Engineer: The target is a response regulatory domain-containing protein from the Rhizobium/Agrobacterium group: MTLISKLPLPISRVLVLEDNFLIALDAEDMLRKLGVLHVEIAVNLAQASALLSENAFDFALLDVDLGHETSFGFAERLAGQGIAFGFVSGYDEGADFPPALRARARLSKPFDEEMLRAFLIAVLETSSDLKASRG

The starting nanobody, numbered sequentially along its chain, is: QLQLVESGGGLVQAGGSLRLSCTASGFTNVMGWFRQGPGKEREFVASISRRSGSTYYADSVKGRFTISRDNAKNTLYLQMNSLKSEDTAVYYCAAFSLERGGGGIATLYWGKGTRVTVSS

Folding the sequences together gives this model.
Amino acid sequence: MTLISKLPLPISRVLVLEDNFLIALDAEDMLRKLGVLHVEIAVNLAQASALLSENAFDFALLDVDLGHETSFGFAERLAGQGIAFGFVSGYDEGADFPPALRARARLSKPFDEEMLRAFLIAVLETSSDLKASRG
Amino acid sequence: QLQLVESGGGLVQAGGSLRLSCTASGFTNVMGWFRQGPGKEREFVASISRRSGSTYYADSVKGRFTISRDNAKNTLYLQMNSLKSEDTAVYYCAAFSLERGGGGIATLYWGKGTRVTVSS
Repeated sequence: MTLISKLPLPISRVLVLEDNFLIALDAEDMLRKLGVLHVEIAVNLAQASALLSENAFDFALLDVDLGHETSFGFAERLAGQGIAFGFVSGYDEGADFPPALRARARLSKPFDEEMLRAFLIAVLETSSDLKASRG
Repeated sequence: QLQLVESGGGLVQAGGSLRLSCTASGFTNVMGWFRQGPGKEREFVASISRRSGSTYYADSVKGRFTISRDNAKNTLYLQMNSLKSEDTAVYYCAAFSLERGGGGIATLYWGKGTRVTVSS
């Protein structure tokens, strides 16, 4: 088993938005094993907003379903700031994505470290392509 | 929807070589190989990204296996050298694809697998 690998782009600070704290800690552990230096966990939108105002994030991993609300509004805010992000969702989450978010990547739960790594590479390389084509 | 078709599996003596291929029916961002040996869970073998060509290998195959891709042909390769009996498995091609131009969801896709048997 490989414990640490480098991502194709530098990622130093990641936001994890996930209302189940034990699931968020597991995601943090995987991210640290992939070489992410700083992981901030938010269990609700208020915490996520506060962390976003205080930190410069390179990437955000967003659970779609946060109980009584979704992460979609927060994701649109991240898109407006040019912050890369990807969604995670469970089997039962057939949510209608807003049009602005339909092209965004989604990783199904459960996932392991290698699935998360492939997901991050795919998302970051796609974001880099979009920036280059607009440049 | 995205289809992955593996080929190149077979029976080989220990110390021998095989080259696996996987053809994708469309654009992929990351492709890789996983394998499942008899009575074991599926495990990661190697992956390669489209844009940078960055490669990653499981420790058990480093130095023996080489992953590559031909983006013009949407084809992934795994060159397996110095094969050992513990390399016996069904090898699965896998891909993440972020669809272009559509309201699609990025999905991890799997091929049906190709069997590799390494005789001692």

Analyst: Nothing here is measured; all structures and effects on binding are a model's predictions.

Engineer: Does the binder tolerate Gly103Asp + Leu108Pro without loss of affinity?

Analyst: Yes, and predicted affinity even improves, so this becomes the template. The starting design cannot be placed reliably on the target. Now Asp103 makes a backbone hydrogen bond with target Arg106, and Pro108 rests against target Met115. Either mutation could be responsible.

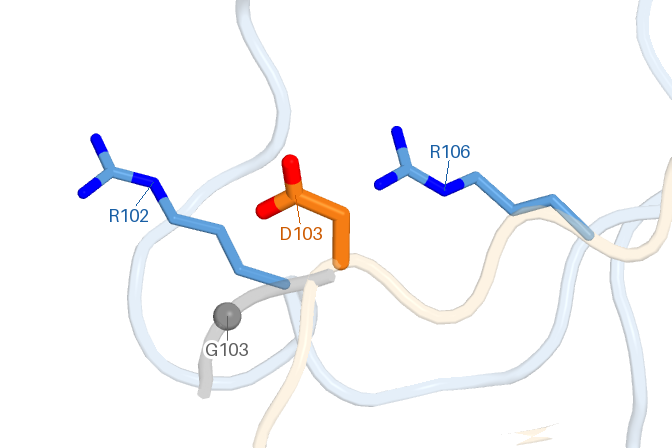
Gly103Asp near target Arg102 and Arg106, with the old side chain gray, the new one orange and target residues blue. These views use one predicted model apiece and draw its polar contacts as dashes; the text follows the consensus of the predictions, so the two can differ.

Engineer: I'm curious whether Arg51Tyr + Gly104Glu holds the target more firmly than the template does.

Analyst: No, far less firmly, by prediction. In the template, Arg51 forms a salt bridge with target Asp129 and hydrogen bonds with target Glu125 and Ser128, while Gly104 pairs backbones with target Arg106. The mutant has no dependable pose, perhaps from losing the charge pair or crowding that backbone contact.

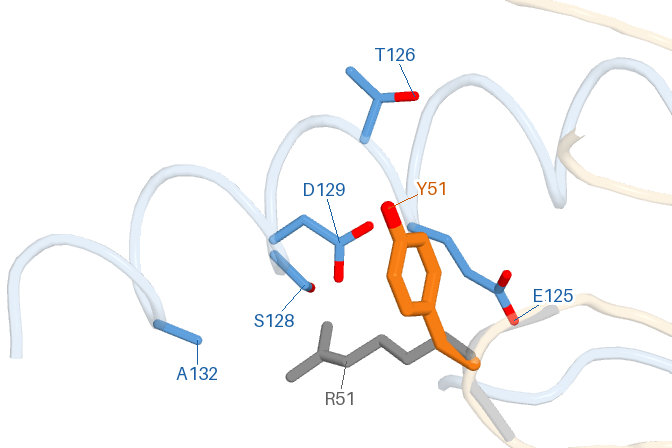
Arg51Tyr overlaid on the template's pose, near target Glu125, Ser128 and Asp129.

Engineer: Which direction does binding move with Pro108Arg?

Analyst: Upward in the model, making this the template. Arg108 keeps the contact with target Met115 and adds a salt bridge to target Asp112, so its long, positively tipped chain probably suits both. Binder Phe34, Phe96 and Leu98 also gain packing, though Gly104 loses its backbone bond.

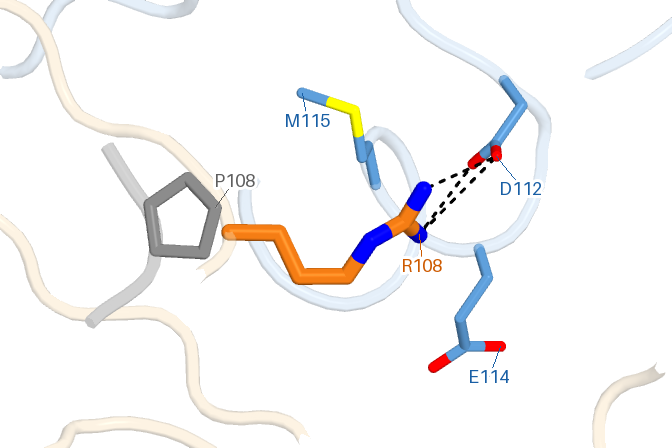
Pro108Arg beside target Asp112, Glu114 and Met115.

Engineer: Give me a call on Tyr56Thr + Arg100Phe: keep, cut, or indifferent?

Analyst: Keep both; predicted binding improves. Thr56 gives up target Ile121 and Lys6 but hydrogen-bonds to target Arg117, and binder Ser54 now meets target Pro8. Neither side chain at 100 touches the target consistently, so the source of the gain is unclear.

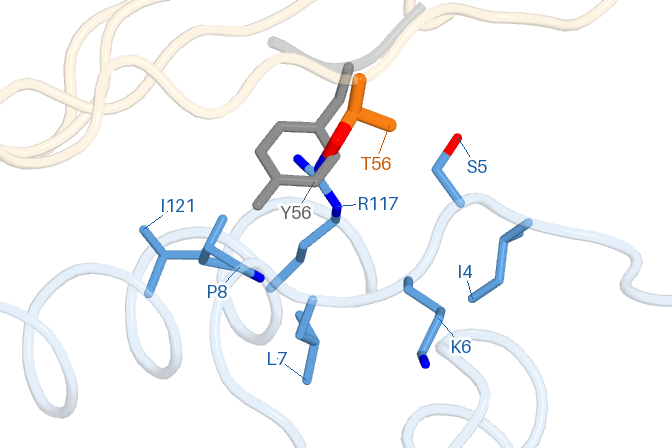
Tyr56Thr among target Ser5, Lys6, Arg117 and Ile121.

Engineer: Claim: Thr56Tyr + Leu98Val + Gly101Glu + Ile105Arg beats the template. Agree or disagree?

Analyst: Agree, it is predicted to bind better, and all four carry forward. The pose shifts: binder Phe100 reaches target Ala122 and Thr126, Tyr56 regains target Ile121, and Gly104 recovers its backbone bond. Those gains may outweigh Val98 retaining only target Ala105, and Arg105 trading packing for a like charge near target Arg106. Glu101 makes no lasting contact. No single mutation can take the credit.

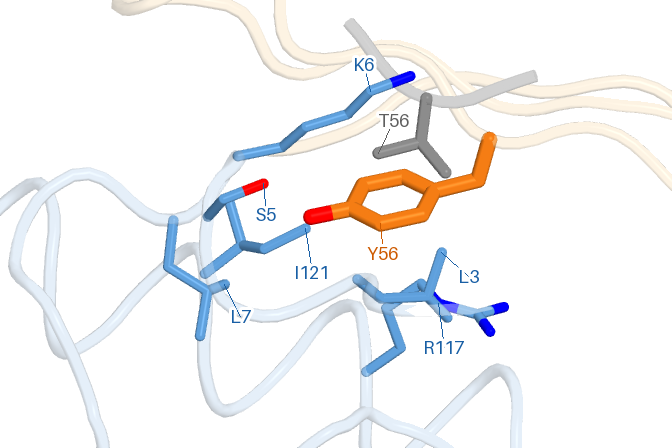
Thr56Tyr beside target Arg117 and Ile121.

Engineer: Is Val30Asn + Tyr56Ile tolerated without loss of affinity?

Analyst: No, predicted affinity falls sharply, despite some new contacts elsewhere. Asn30 touches target Ala118 and Ile121 as valine does, but a polar amide probably suits that nonpolar patch poorly. Ile56 also loses target Ile121, and binder Phe44 leaves target Glu114.

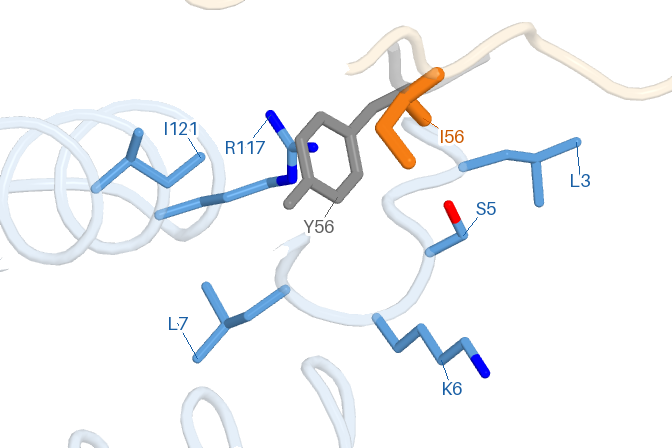
Tyr56Ile near target Ser5, Arg117 and Ile121.

Engineer: I'd appreciate your insight on whether Tyr56Ile + Val98Leu grips more firmly than the template.

Analyst: No, less firmly in the model. Leu98 adds target Phe119, Ala122 and Val123, but binder Phe100 loses its packing and Ile56 again misses target Ile121. Leucine serves in earlier templates, yet in this pose it may compete with Phe100 for space.

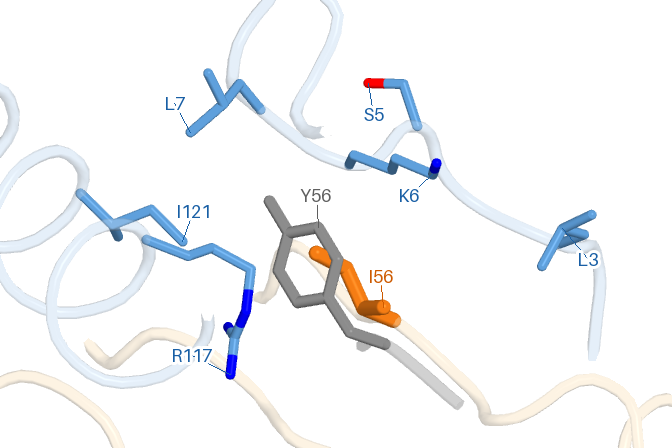
Tyr56Ile with target Lys6, Arg117 and Ile121.

Engineer: Which way does binding go with Arg50Glu + Phe100Leu?

Analyst: Steeply downward, as computed. Leu100 keeps target Thr126 but exchanges target Ala122 for Ala105. Binder Arg50 only grazes target Glu125, and Glu50 makes no stable contact, though an acid may be unwelcome near another. Binder Arg51 also loses its backbone bond there, and Phe96 leaves target Leu107.

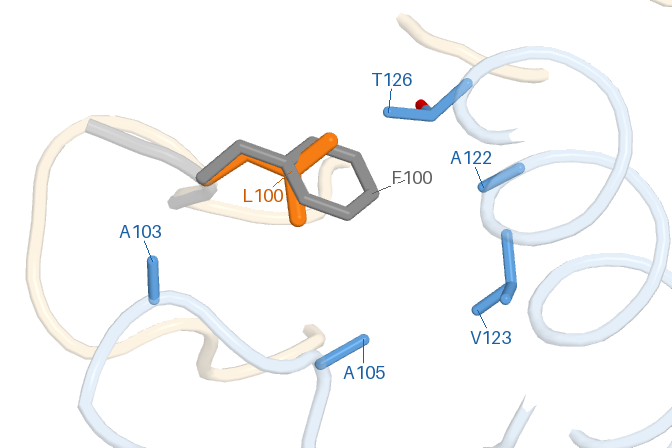
Phe100Leu among target Ala105, Ala122 and Thr126.

Engineer: Keep, cut, or indifferent on Phe100Arg + Arg108Val?

Analyst: Cut; predicted binding is far worse, with no reliable pose. Valine cannot reproduce Arg108's salt bridge to target Asp112, and Arg100 removes the ring lying on target Ala122 and Thr126. Earlier templates dock with Arg100, so I suspect Val108 or the combination.

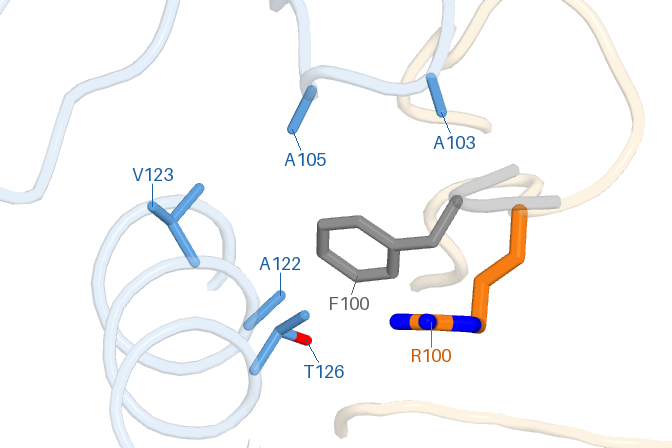
Phe100Arg near target Ala122, Val123 and Thr126.

Engineer: Claim: the Arg50Ile mutant is a better binder than the template. Agree?

Analyst: Disagree; the prediction is about equal, and the template stays. Position 50 loses only a glancing touch on target Glu125. Binder Arg51 and Ser52 lose backbone bonds to that glutamate, possibly offset by a salt bridge from Asp103 to target Arg106.

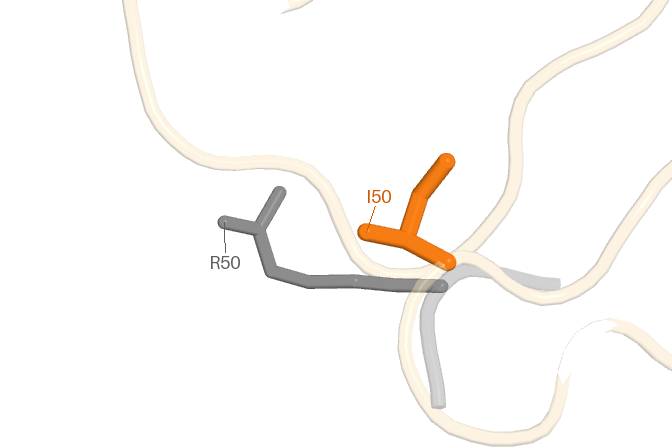
Arg50Ile, with no target residue near enough to draw.

Engineer: Can the binder take Phe96Ile + Arg105Ser without losing affinity?

Analyst: No, the predicted loss is large. Phe96 lies against target Leu107, Ala118 and Phe119, whereas Ile96 reaches only target Met115 and Ala118. Binder Ala106 loses target Leu107 too. Ser105 replaces a like-charge encounter with a hydrogen bond to target Arg106, apparently too little to compensate.

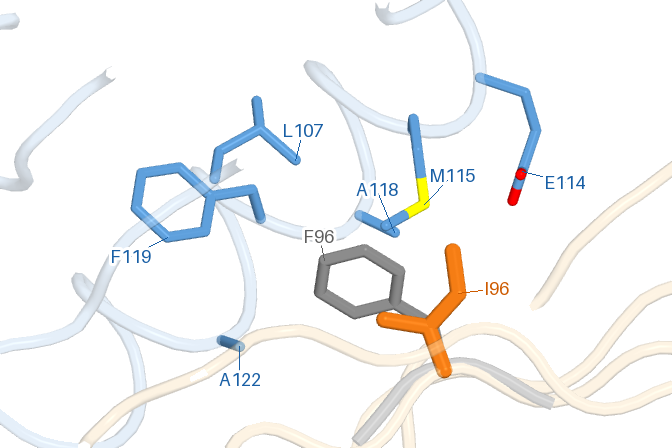
Phe96Ile among target Leu107, Met115, Ala118 and Phe119.

Engineer: I wonder whether Phe100Met + Arg105Trp leaves the target more firmly bound.

Analyst: No, the modelled hold is weaker. Trp105 spreads over target Ser89, Arg106, Leu107 and Ser108, but Met100 abandons the ring's contacts and merely brushes target Ala103. Binder Tyr56, Phe96 and Ala106 also lose packing, which may matter more than the new surface.

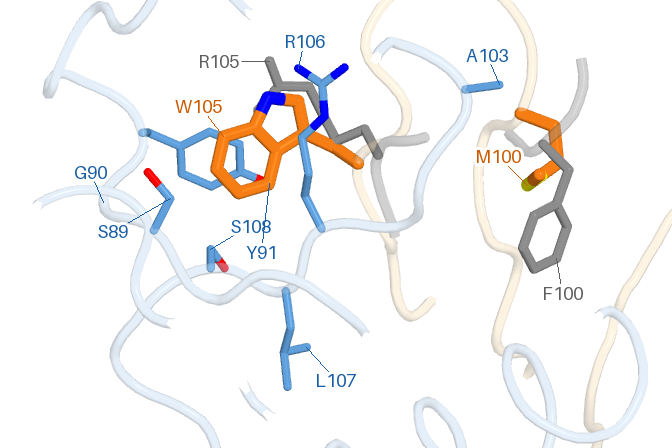
Phe100Met + Arg105Trp near target Ser89, Ala103, Arg106 and Leu107.

Engineer: Where does binding move with Val98Ala + Gly104Asp + Ala106Ile + Arg108Glu?

Analyst: Far downward by prediction, and no trustworthy pose emerges. In the template's pose, Glu108 would face target Asp112 with a like charge. Bulkier residues at binder 104 and 106 might also disrupt backbone pairing with target Arg106, while Ala98 offers less to target Ala105. These effects cannot be separated.

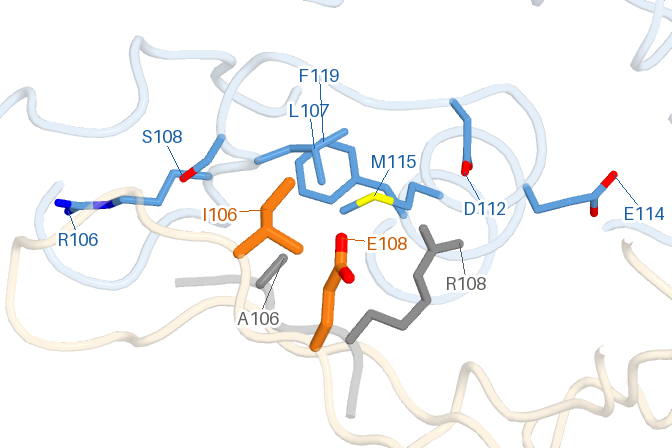
Ala106Ile + Arg108Glu overlaid on the template's pose, near target Arg106, Leu107, Asp112 and Met115.

Engineer: Your call on Phe96Tyr: keep, cut, or indifferent?

Analyst: Cut; computed binding worsens greatly. With just a hydroxyl added, the ring leaves target Leu107 and Phe119 for target Glu114 and Met115, keeping Ala118. The likely reason is that this hydrophobic pocket lacks room or a hydrogen-bond partner for the hydroxyl.

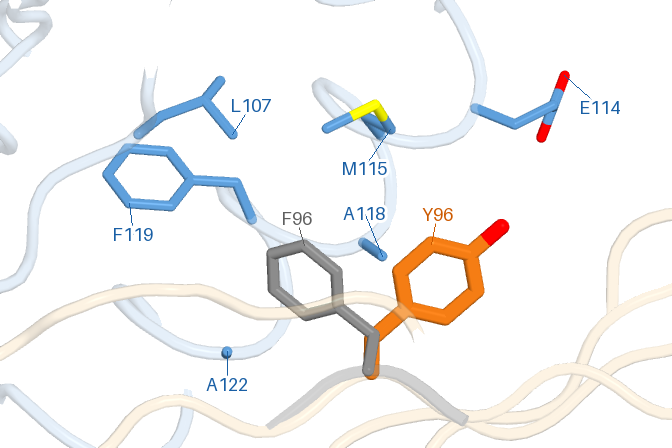
Phe96Tyr among target Leu107, Glu114, Met115 and Phe119.

Engineer: Claim: Ser52Asp + Thr55Tyr + Ala106Asp + Arg108His improves on the template. Agree or disagree?

Analyst: Disagree; it is predicted to bind far worse and has no settled placement. Asp52 puts an acid where serine bonds to target Glu125, and Asp106 puts one where alanine meets target Leu107 and Phe119. Mostly neutral His108 probably forfeits the salt bridge. Any could hurt, while binder Thr55 has no persistent contact to lose.

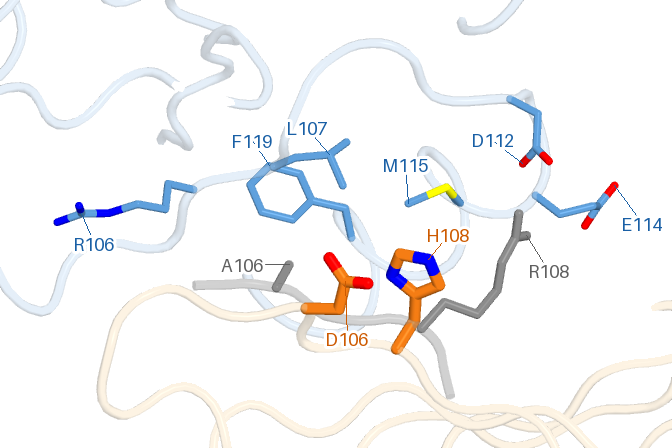
Ala106Asp + Arg108His overlaid on the template's pose, near target Leu107, Asp112 and Phe119.

Engineer: Is Ser49Asp + Tyr56Arg tolerated with affinity intact?

Analyst: No, much of the predicted affinity is lost. New salt bridges join Asp49 to target Arg117 and Arg56 to target Glu113 and Glu114. However, Arg56 sits near positive target Arg117 and loses target Ile121, while binder positions 49, 51 and 52 lose hydrogen bonds to target Glu125. The bridges seem not to repay those costs.

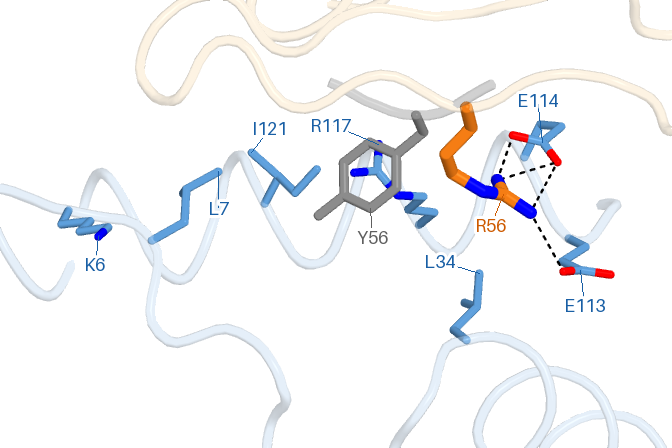
Tyr56Arg near target Glu113, Glu114, Arg117 and Ile121.

Engineer: Which design is best overall?

Analyst: The template carrying Leu98Val + Arg100Phe + Gly101Glu + Gly103Asp + Ile105Arg + Leu108Arg relative to the start. Its interface is confidently modelled, and its predicted binding is far better than the starting design's: QLQLVESGGGLVQAGGSLRLSCTASGFTNVMGWFRQGPGKEREFVASISRRSGSTYYADSVKGRFTISRDNAKNTLYLQMNSLKSEDTAVYYCAAFSVEFEGDGRATRYWGKGTRVTVSS

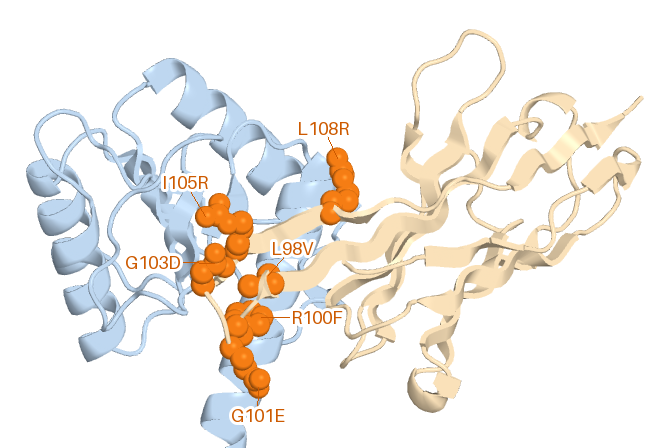
The final complex, with the target pale blue, the binder pale orange and side chains differing from the start as orange spheres.

Engineer: What does this target want from a binder?

Analyst: The predictions most clearly favor binder Phe96, against target Leu107, Ala118 and Phe119, and binder Arg108, spanning target Asp112 and Met115. Single mutations support both.

Evidence from combined mutations is less certain. It favors small residues at binder 104 and 106 for backbone pairing with target Arg106, Val30 and Tyr56 on target Ile121, and compact Val98 alongside Phe100, whose ring covers target Ala122 and Thr126. Binder Ser49, Arg51 and Ser52 supply hydrogen bonds and positive charge to target Glu125 and Asp129, whereas binder position 50 accepts isoleucine.

The predictions argue against a hydroxyl on the ring at binder 96, acids facing the target's acidic or hydrophobic patches, and new contacts gained at the expense of this packing and hydrogen bonding.